# A minibinder for a lipocalin-like domain-containing protein

The target is a lipocalin-like domain-containing protein from Pleosporales.

Target sequence: MVLPNHIATSLGGTWLFINQSHASRVDLNGNIKSRDNFGRHPVGQIIYDPAGYMSASISSTDPEHIPPTRNPDEATDADRALMSKHSLAYSGQLHVEWENSTATVGRLIHGPLVMSSHTSWLGTNQSRNYILTKNASETLGRDILHLWLKGSDGTANLYWVRADAS

Starting binder sequence: MSFLEKAIKLIKESPGKNEDVLKALEKLKEKPDEEIVDLIDSFVRNMIDRGYSEKDALVIFKLHALRYLDENGEVDFDLLR

The two are predicted to dock like this:
């Protein structure tokens, strides 16, 4: 199913990851839960193609999240766990829930996924709510995509800025 | 020009730049803290090394600084580390 033209025009293109936050990320004792798994300075991209496909990748750049070896054949089980814990990549179809969506606010579906670094997600749909802020002054005239979802322990918020060709 | 100066220039030339972030950066330029200037340079340089254009890296830097702004209008630049 292809996206409606106005939504495809609005969401389409390349989005660069800014950061992630979680509202209400405290345990039952009031202590701050673990920092987000993508570290303090994550990098990443989402690409939304108007034909209804998407790709997403996010990784931590924190030095403590990067194993010492560059050769994956030499990685230990701990190295592989470290890399897996602090990165996420997946791709598949992109759908929009028509009844509750406009060009700037709505709900989209990443999926069904054909590739995922979290392999238990293969074949699944990963729903996200979106808020698109166009030409915002706090972003120096850049578009911001806010993807969010509510979980059992709070709201996950992912923020993306539209890539600039210049 | 340093990435601090480039960020200040970018913000000043952008519409709707009424921001406490700009004030914090200009204060740092006027009375530099070498360690913080190096943190800013490292943050932006690392983004560029990982594939961002310089302009995109500077915008992302500004957005991080905005999120690190406290209630007193001061930016906790140590959070860039």
């Amino acid at each position: 199913m292809v996206l409606p033209n106005h939504i495809a025009t609005s969401l389409g293109g390349t989005w660069l990851f800014i950061n992630q936050s979680h509202a209400s990320r405290v345990d039952l004792n009031g202590n701050i839960k673990s920092r987000d798994n993508f570290g303090r300075h994550p990098v990443g991209q989402i690409i939304y193609d108007p034909a209804g496909y998407m790709s997403a990748s996010i990784s931590s750049t924190d030095p403590e999240h990067i194993p010492p070896t560059r050769n994956p054949d030499e990685a230990t089980d701990a190295d592989r766990a470290l890399m897996s814990k602090h990165s996420l990549a997946y791709s598949g179809q992109l759908h929009v829930e028509w009844e509750n969506s406009t060009a700037t606010v709505g709900r989209l579906i990443h999926g069904p996924l054909v590739m995922s670094s979290h392999t238990s997600w293969l074949g699944t749909n990963q729903s996200r709510n979106y808020i698109l802020t166009k030409n915002a002054s706090e972003t120096l005239g850049r578009d911001i995509l806010h993807l969010w979802l509510k979980g059992s322990d709070g709201t996950a918020n992912l923020y993306w800025v539209r890539a600039d060709a210049s | 020009m340093s990435f601090l100066e480039k960020a200040i220039k970018l913000i000043k030339e952008s519409p709707g730049k009424n921001e406490d972030v700009l004030k914090a950066l200009e204060k740092l330029k006027e009375k530099p803290d070498e360690e913080i200037v190096d943190l800013i340079d490292s943050f932006v340089r690392n983004m560029i090394d990982r594939g961002y254009s310089e302009k995109d890296a500077l915008v992302i830097f500004k957005l991080h600084a905005l999120r690190y702004l406290d209630e007193n209008g001061e930016v906790d630049f140590d959070l860039l580390r």

All structures and binding effects here are model predictions, and experiments might show otherwise.

## 1. p.Asp56Leu

Think of p.Asp56Leu as a large predicted downgrade to binding. In the starting design, which serves as the parent sequence, Asp56 of helix 4 rests against target Leu16 and forms a salt bridge with target Arg142. The leucine candidate cannot be placed reliably on the target, plausibly because it forfeits that charge pairing.

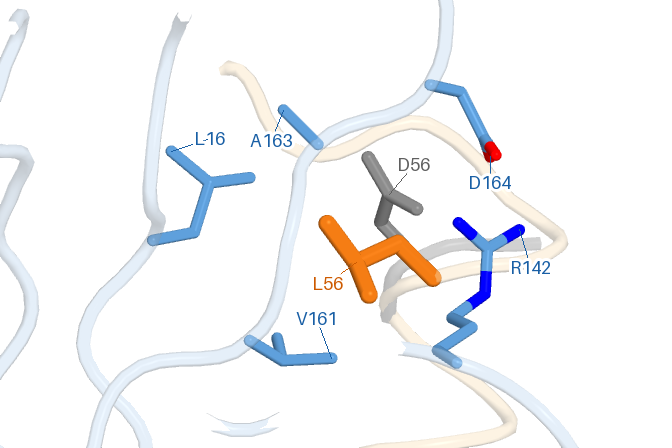
p.Asp56Leu, with the old side chain gray, the new one orange, and target Leu16, Arg142 and Asp164 blue. The close-ups each come from a single predicted structure, whose polar contacts are dashed; the text goes by what most predictions agree on, which may be fewer bonds.

## 2. p.Ser14Met

Of the parent sequence and the p.Ser14Met candidate, the better predicted binder is the parent. Ser14 lies in a binder loop against target Leu140. Methionine might seem a good partner for leucine, but it yields no dependable binding geometry, suggesting that a long side chain fits poorly here.

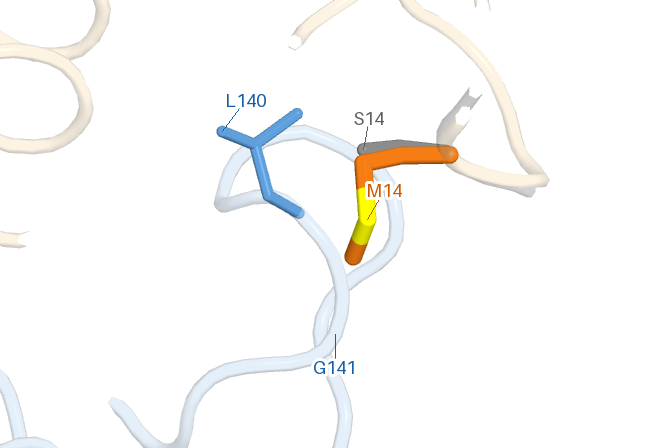
p.Ser14Met beside target Leu140 and Gly141.

## 3. p.Tyr68Gln

For the p.Tyr68Gln candidate, we expect weaker binding than for the parent sequence. Tyr68, in binder helix 4, only grazes target Arg40, yet with glutamine the binder's placement becomes uncertain. So faint a contact does not explain the loss.

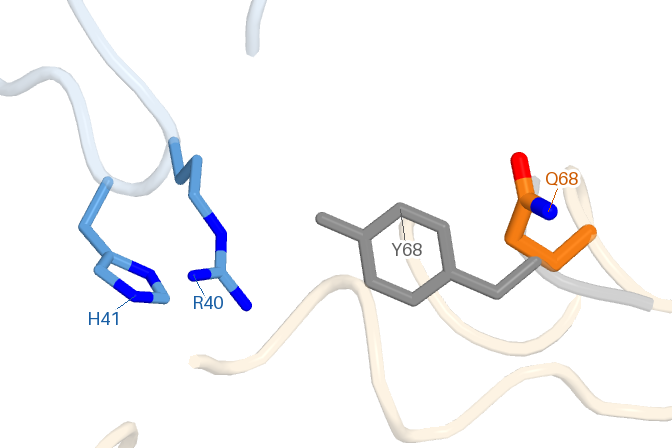
p.Tyr68Gln with target Arg40 and His41.

## 4. p.Tyr52Gln

Within the binder, p.Tyr52Gln decreases predicted affinity. The loop residue Tyr52 lies against target Leu16 and Val43 and hydrogen-bonds to the target backbone at Phe17 and Gly44. No convincing complex emerges with glutamine, which can form hydrogen bonds but probably cannot replace a ring covering two nonpolar side chains.

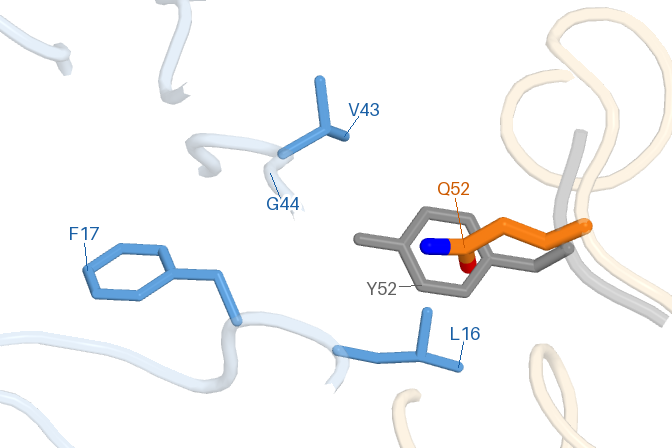
p.Tyr52Gln among target Leu16, Phe17, Val43 and Gly44.

## 5. p.His64Lys and p.Leu79Phe

Think of p.His64Lys with p.Leu79Phe as a predicted upgrade, and both enter the parent sequence. In helix 4, Lys64 keeps histidine's packing and backbone hydrogen bond with target Ile18. In the binder's terminal loop, Leu79 bonds through its backbone to target Arg40, whereas Phe79 merely brushes target His41.

Elsewhere, binder Asp56 gains a hydrogen bond to the backbone of target Asp164, while binder Arg50 leaves target Val43 and binder Tyr52 loses its bond to target Gly44. This comparison alone cannot apportion the credit.

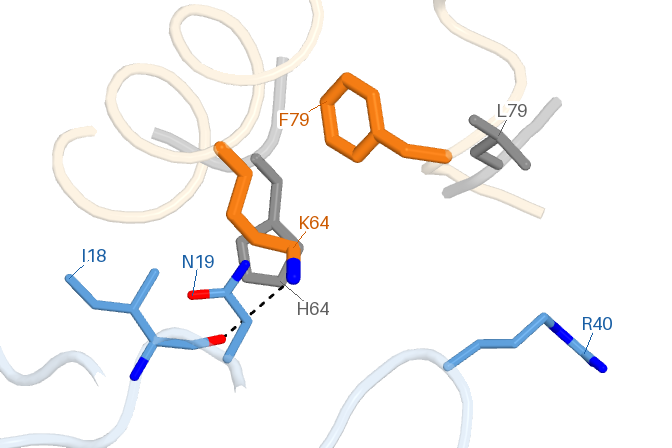
p.His64Lys and p.Leu79Phe with target Ile18, Asn19 and Arg40.

## 6. p.Ile11Ala and p.Arg50Tyr

Between the parent sequence and a candidate carrying p.Ile11Ala and p.Arg50Tyr, predictions favor the parent. In helix 1, alanine gives up Ile11's contact with target Leu140. In helix 3, Tyr50 keeps arginine's contact with target Thr61 and adds target Val43.

Some other contacts form, but binder Ser14 also leaves Leu140, and binder Lys62 and Lys64 lose hydrogen bonds to the target backbone. The losses around Leu140 may outweigh the gains, though neither substitution is tested alone.

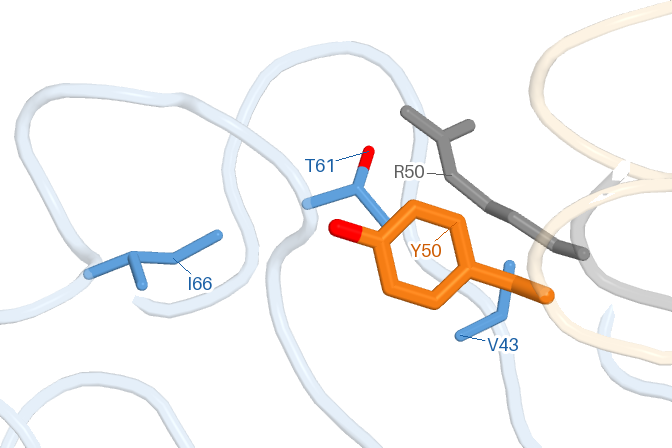
p.Arg50Tyr with target Val43, Thr61 and Ile66.

## 7. p.Ser14Asp

With p.Ser14Asp, we expect binding to be weaker than that of the parent sequence. Where the loop serine sits against target Leu140, aspartate only skims that residue and target Gly141. A charge is probably unwelcome beside leucine, and together with the methionine result this suggests a site for a small, neutral residue.

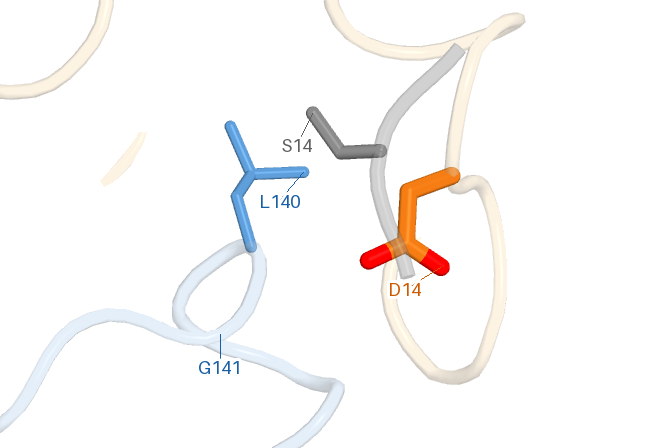
p.Ser14Asp beside target Leu140 and Gly141.

## 8. p.Phe43Arg

The p.Phe43Arg substitution increases the binder's computed affinity and is carried forward. Like phenylalanine, Arg43 in helix 3 lies against target His41, but it also hydrogen-bonds to it. Binder Arg67 gains a hydrogen bond to target Asn19, and binder Asp78 gains a salt bridge and a backbone hydrogen bond with target Arg40. The new polar contacts appear to outweigh hydrogen bonds lost at binder Lys64 and Leu80.

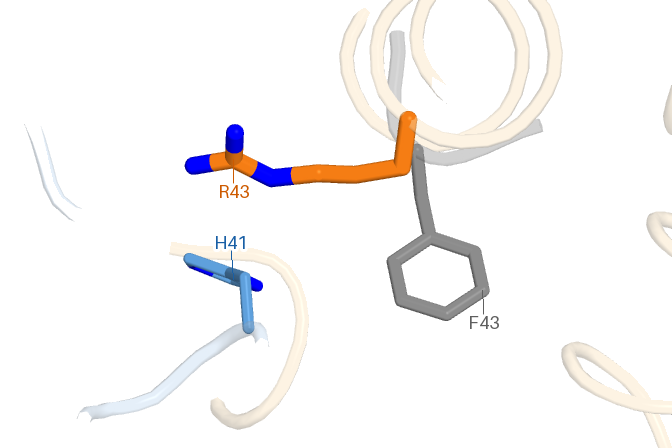
p.Phe43Arg beside target His41.

## 9. p.Asp56Tyr

Think of p.Asp56Tyr as a large downgrade to modelled binding. In the parent sequence, Asp56 touches target Leu16, pairs with target Arg142 and hydrogen-bonds to the backbone of target Asp164. Tyrosine, like leucine, leaves the complex without a reliable arrangement. Both are bulkier and uncharged, which points to a need for the compact carboxylate.

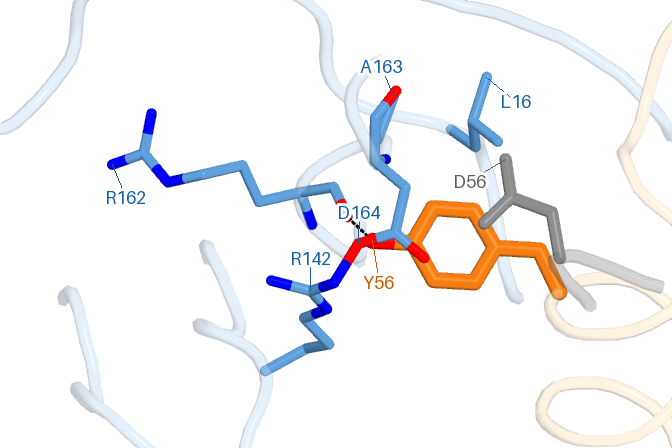
p.Asp56Tyr with target Leu16, Arg142 and Asp164.

## 10. p.Asp78Glu

Of the parent sequence and the p.Asp78Glu candidate, neither is predicted to bind appreciably better, so aspartate stays. In the terminal loop, Glu78 keeps the hydrogen bond from its backbone to target Arg40 but loses the salt bridge. That charge pair apparently contributes little.

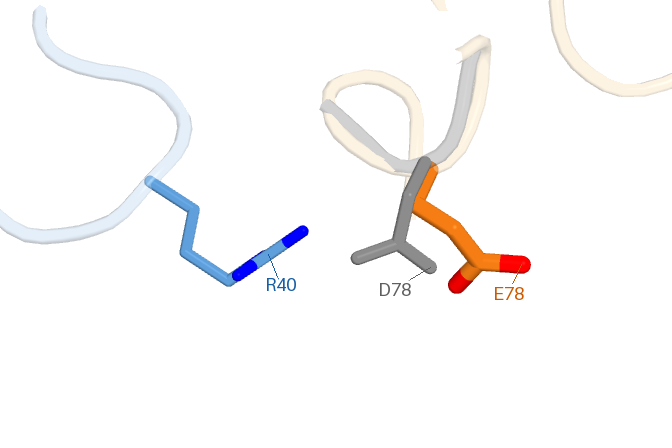
p.Asp78Glu beside target Arg40.

## 11. p.Lys55Asp

For the p.Lys55Asp candidate, expected binding falls below that of the parent sequence. Lys55 of binder helix 4 lies against target Asp164. Aspartate puts a negative charge close to that acidic residue, probably turning attraction into repulsion.

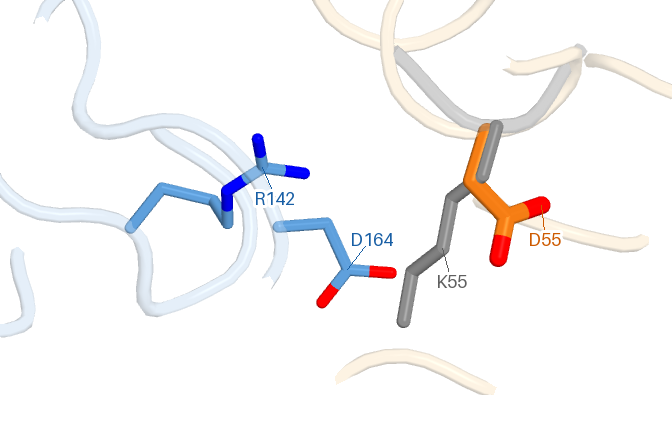
p.Lys55Asp with target Arg142 and Asp164.

## 12. p.Phe79Leu

Within the binder, the reversion p.Phe79Leu lowers predicted affinity. Phe79 lightly touches target Arg40 and His41, whereas leucine grazes only His41. Binder Lys17 loses a backbone hydrogen bond with target Ser137 and binder Asp78 loses its salt bridge, while other contacts form, including binder Leu10 with target Leu140.

This isolates one substitution from candidate 5 and supports phenylalanine in the present sequence, although the contacts offer no clear reason.

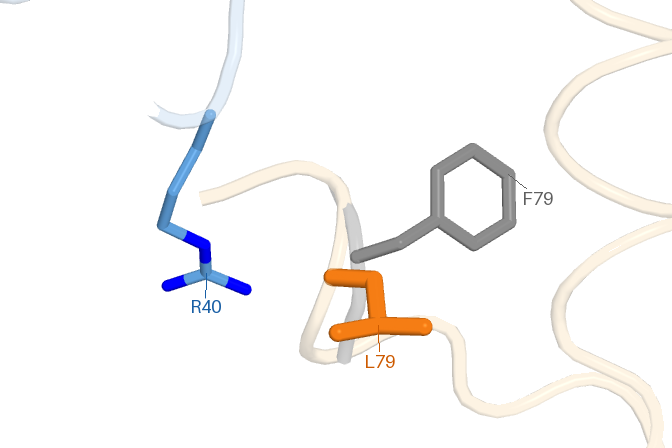
p.Phe79Leu beside target Arg40.

## 13. p.Ile11Phe and p.Pro15Met

Think of p.Ile11Phe with p.Pro15Met as a large predicted downgrade. Binder Ile11 and the loop residue Pro15 both rest on target Leu140. Phe11 makes no lasting target contact, and Met15 scarcely reaches Leu140.

Binder Lys62 and Leu66 lose their contacts with target Glu138, and binder Lys17 its bond with target Ser137, although binder Leu63, Lys64 and Arg67 find new partners. The larger side chains may disturb the fit against this target loop, but their effects cannot be separated.

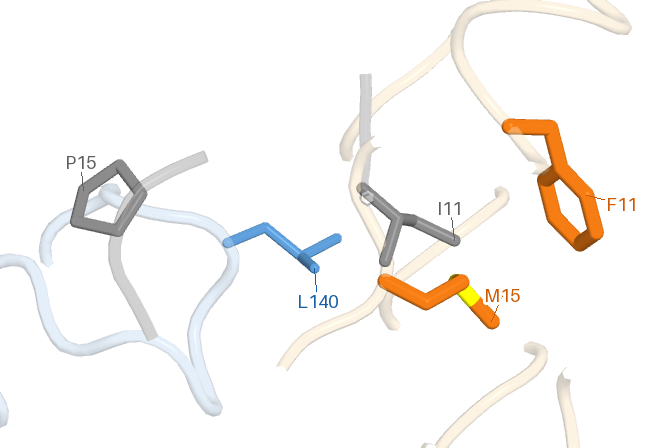
p.Ile11Phe and p.Pro15Met near target Leu140, with the old binder laid onto the new pose.

## 14. p.Asn18Ser

Of the parent sequence and the p.Asn18Ser candidate, the better predicted binder is the candidate, which becomes the parent. The binder's loop residue Asn18 only brushes target Ser137 and Glu138, whereas serine settles against Glu138. The shorter side chain may allow a closer fit, even though binder Lys17 loses its backbone bond with Ser137.

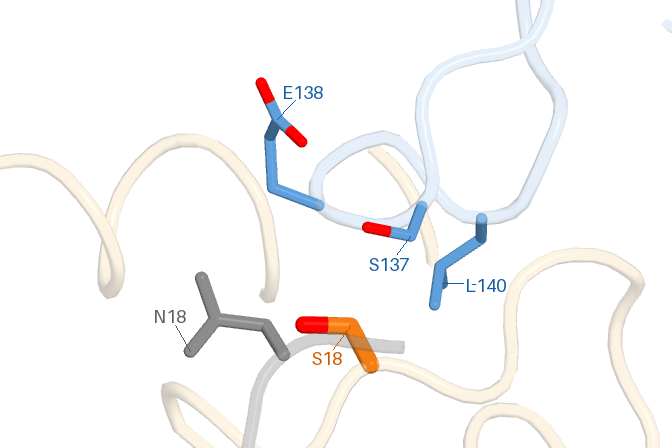
p.Asn18Ser with target Ser137, Glu138 and Leu140.

## 15. p.Ile60Trp

For the p.Ile60Trp candidate, we expect far weaker binding than for the parent sequence. Ile60 of binder helix 4 nestles against Leu16 and Val161 on the target's strands. Tryptophan gives no trustworthy bound structure, most likely because its rings are too large for this nonpolar site.

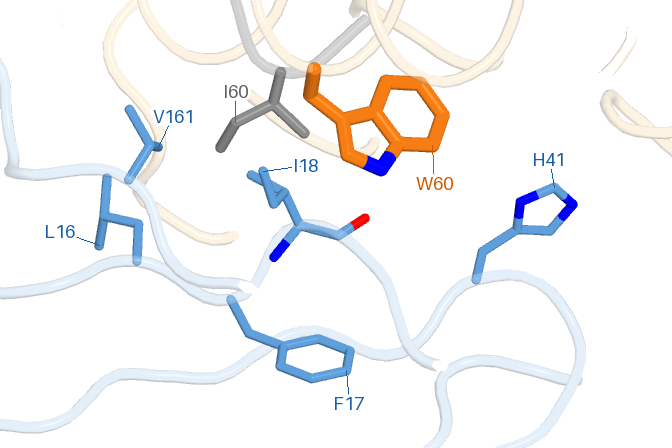
p.Ile60Trp among target Leu16, Phe17, Ile18, His41 and Val161.

## The resulting design

Candidate 14 is the best overall. It carries p.Asn18Ser, p.Phe43Arg, p.His64Lys and p.Leu79Phe, and is predicted to bind far better than the starting design, with a confidently modelled interface.

Final binder sequence: MSFLEKAIKLIKESPGKSEDVLKALEKLKEKPDEEIVDLIDSRVRNMIDRGYSEKDALVIFKLKALRYLDENGEVDFDFLR

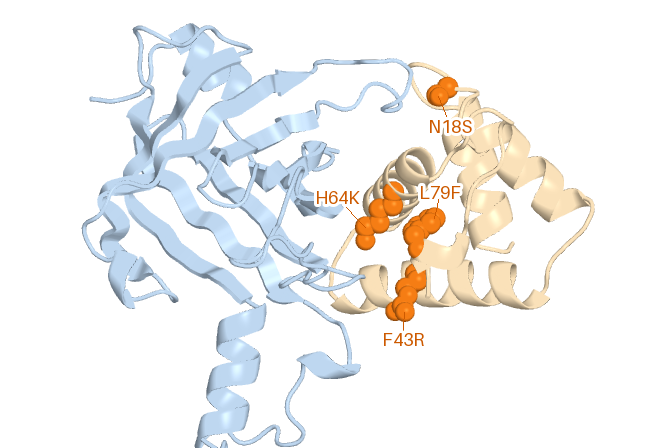
The final complex, with the target pale blue, the binder pale orange and side chains that differ from the start as orange spheres.

## What the target asks of a binder

The predictions favor an interface built around binder helix 4: a compact acid at 56 facing target Arg142, lysine at 55 beside target Asp164, and a medium-sized hydrophobic residue at 60 against target Leu16 and Val161. Outside that helix, they favor tyrosine at 52 over target Leu16 and arginine at 43, which both packs and hydrogen-bonds with target His41.

Against the target loop bearing Glu138 and Leu140, they favor small, neutral serines at binder positions 14 and 18. Binder Ile11 and Pro15 seem worth keeping, though that evidence comes from paired substitutions. Aromatic residues at 68 and 79 are preferred despite their faint contacts, while 78 accepts either acid.

The predictions argue against replacing the binder's carboxylate at 56, placing an acid at 14 or 55, removing the rings at 52, 68 or 79, and adding bulk at 14 or 60.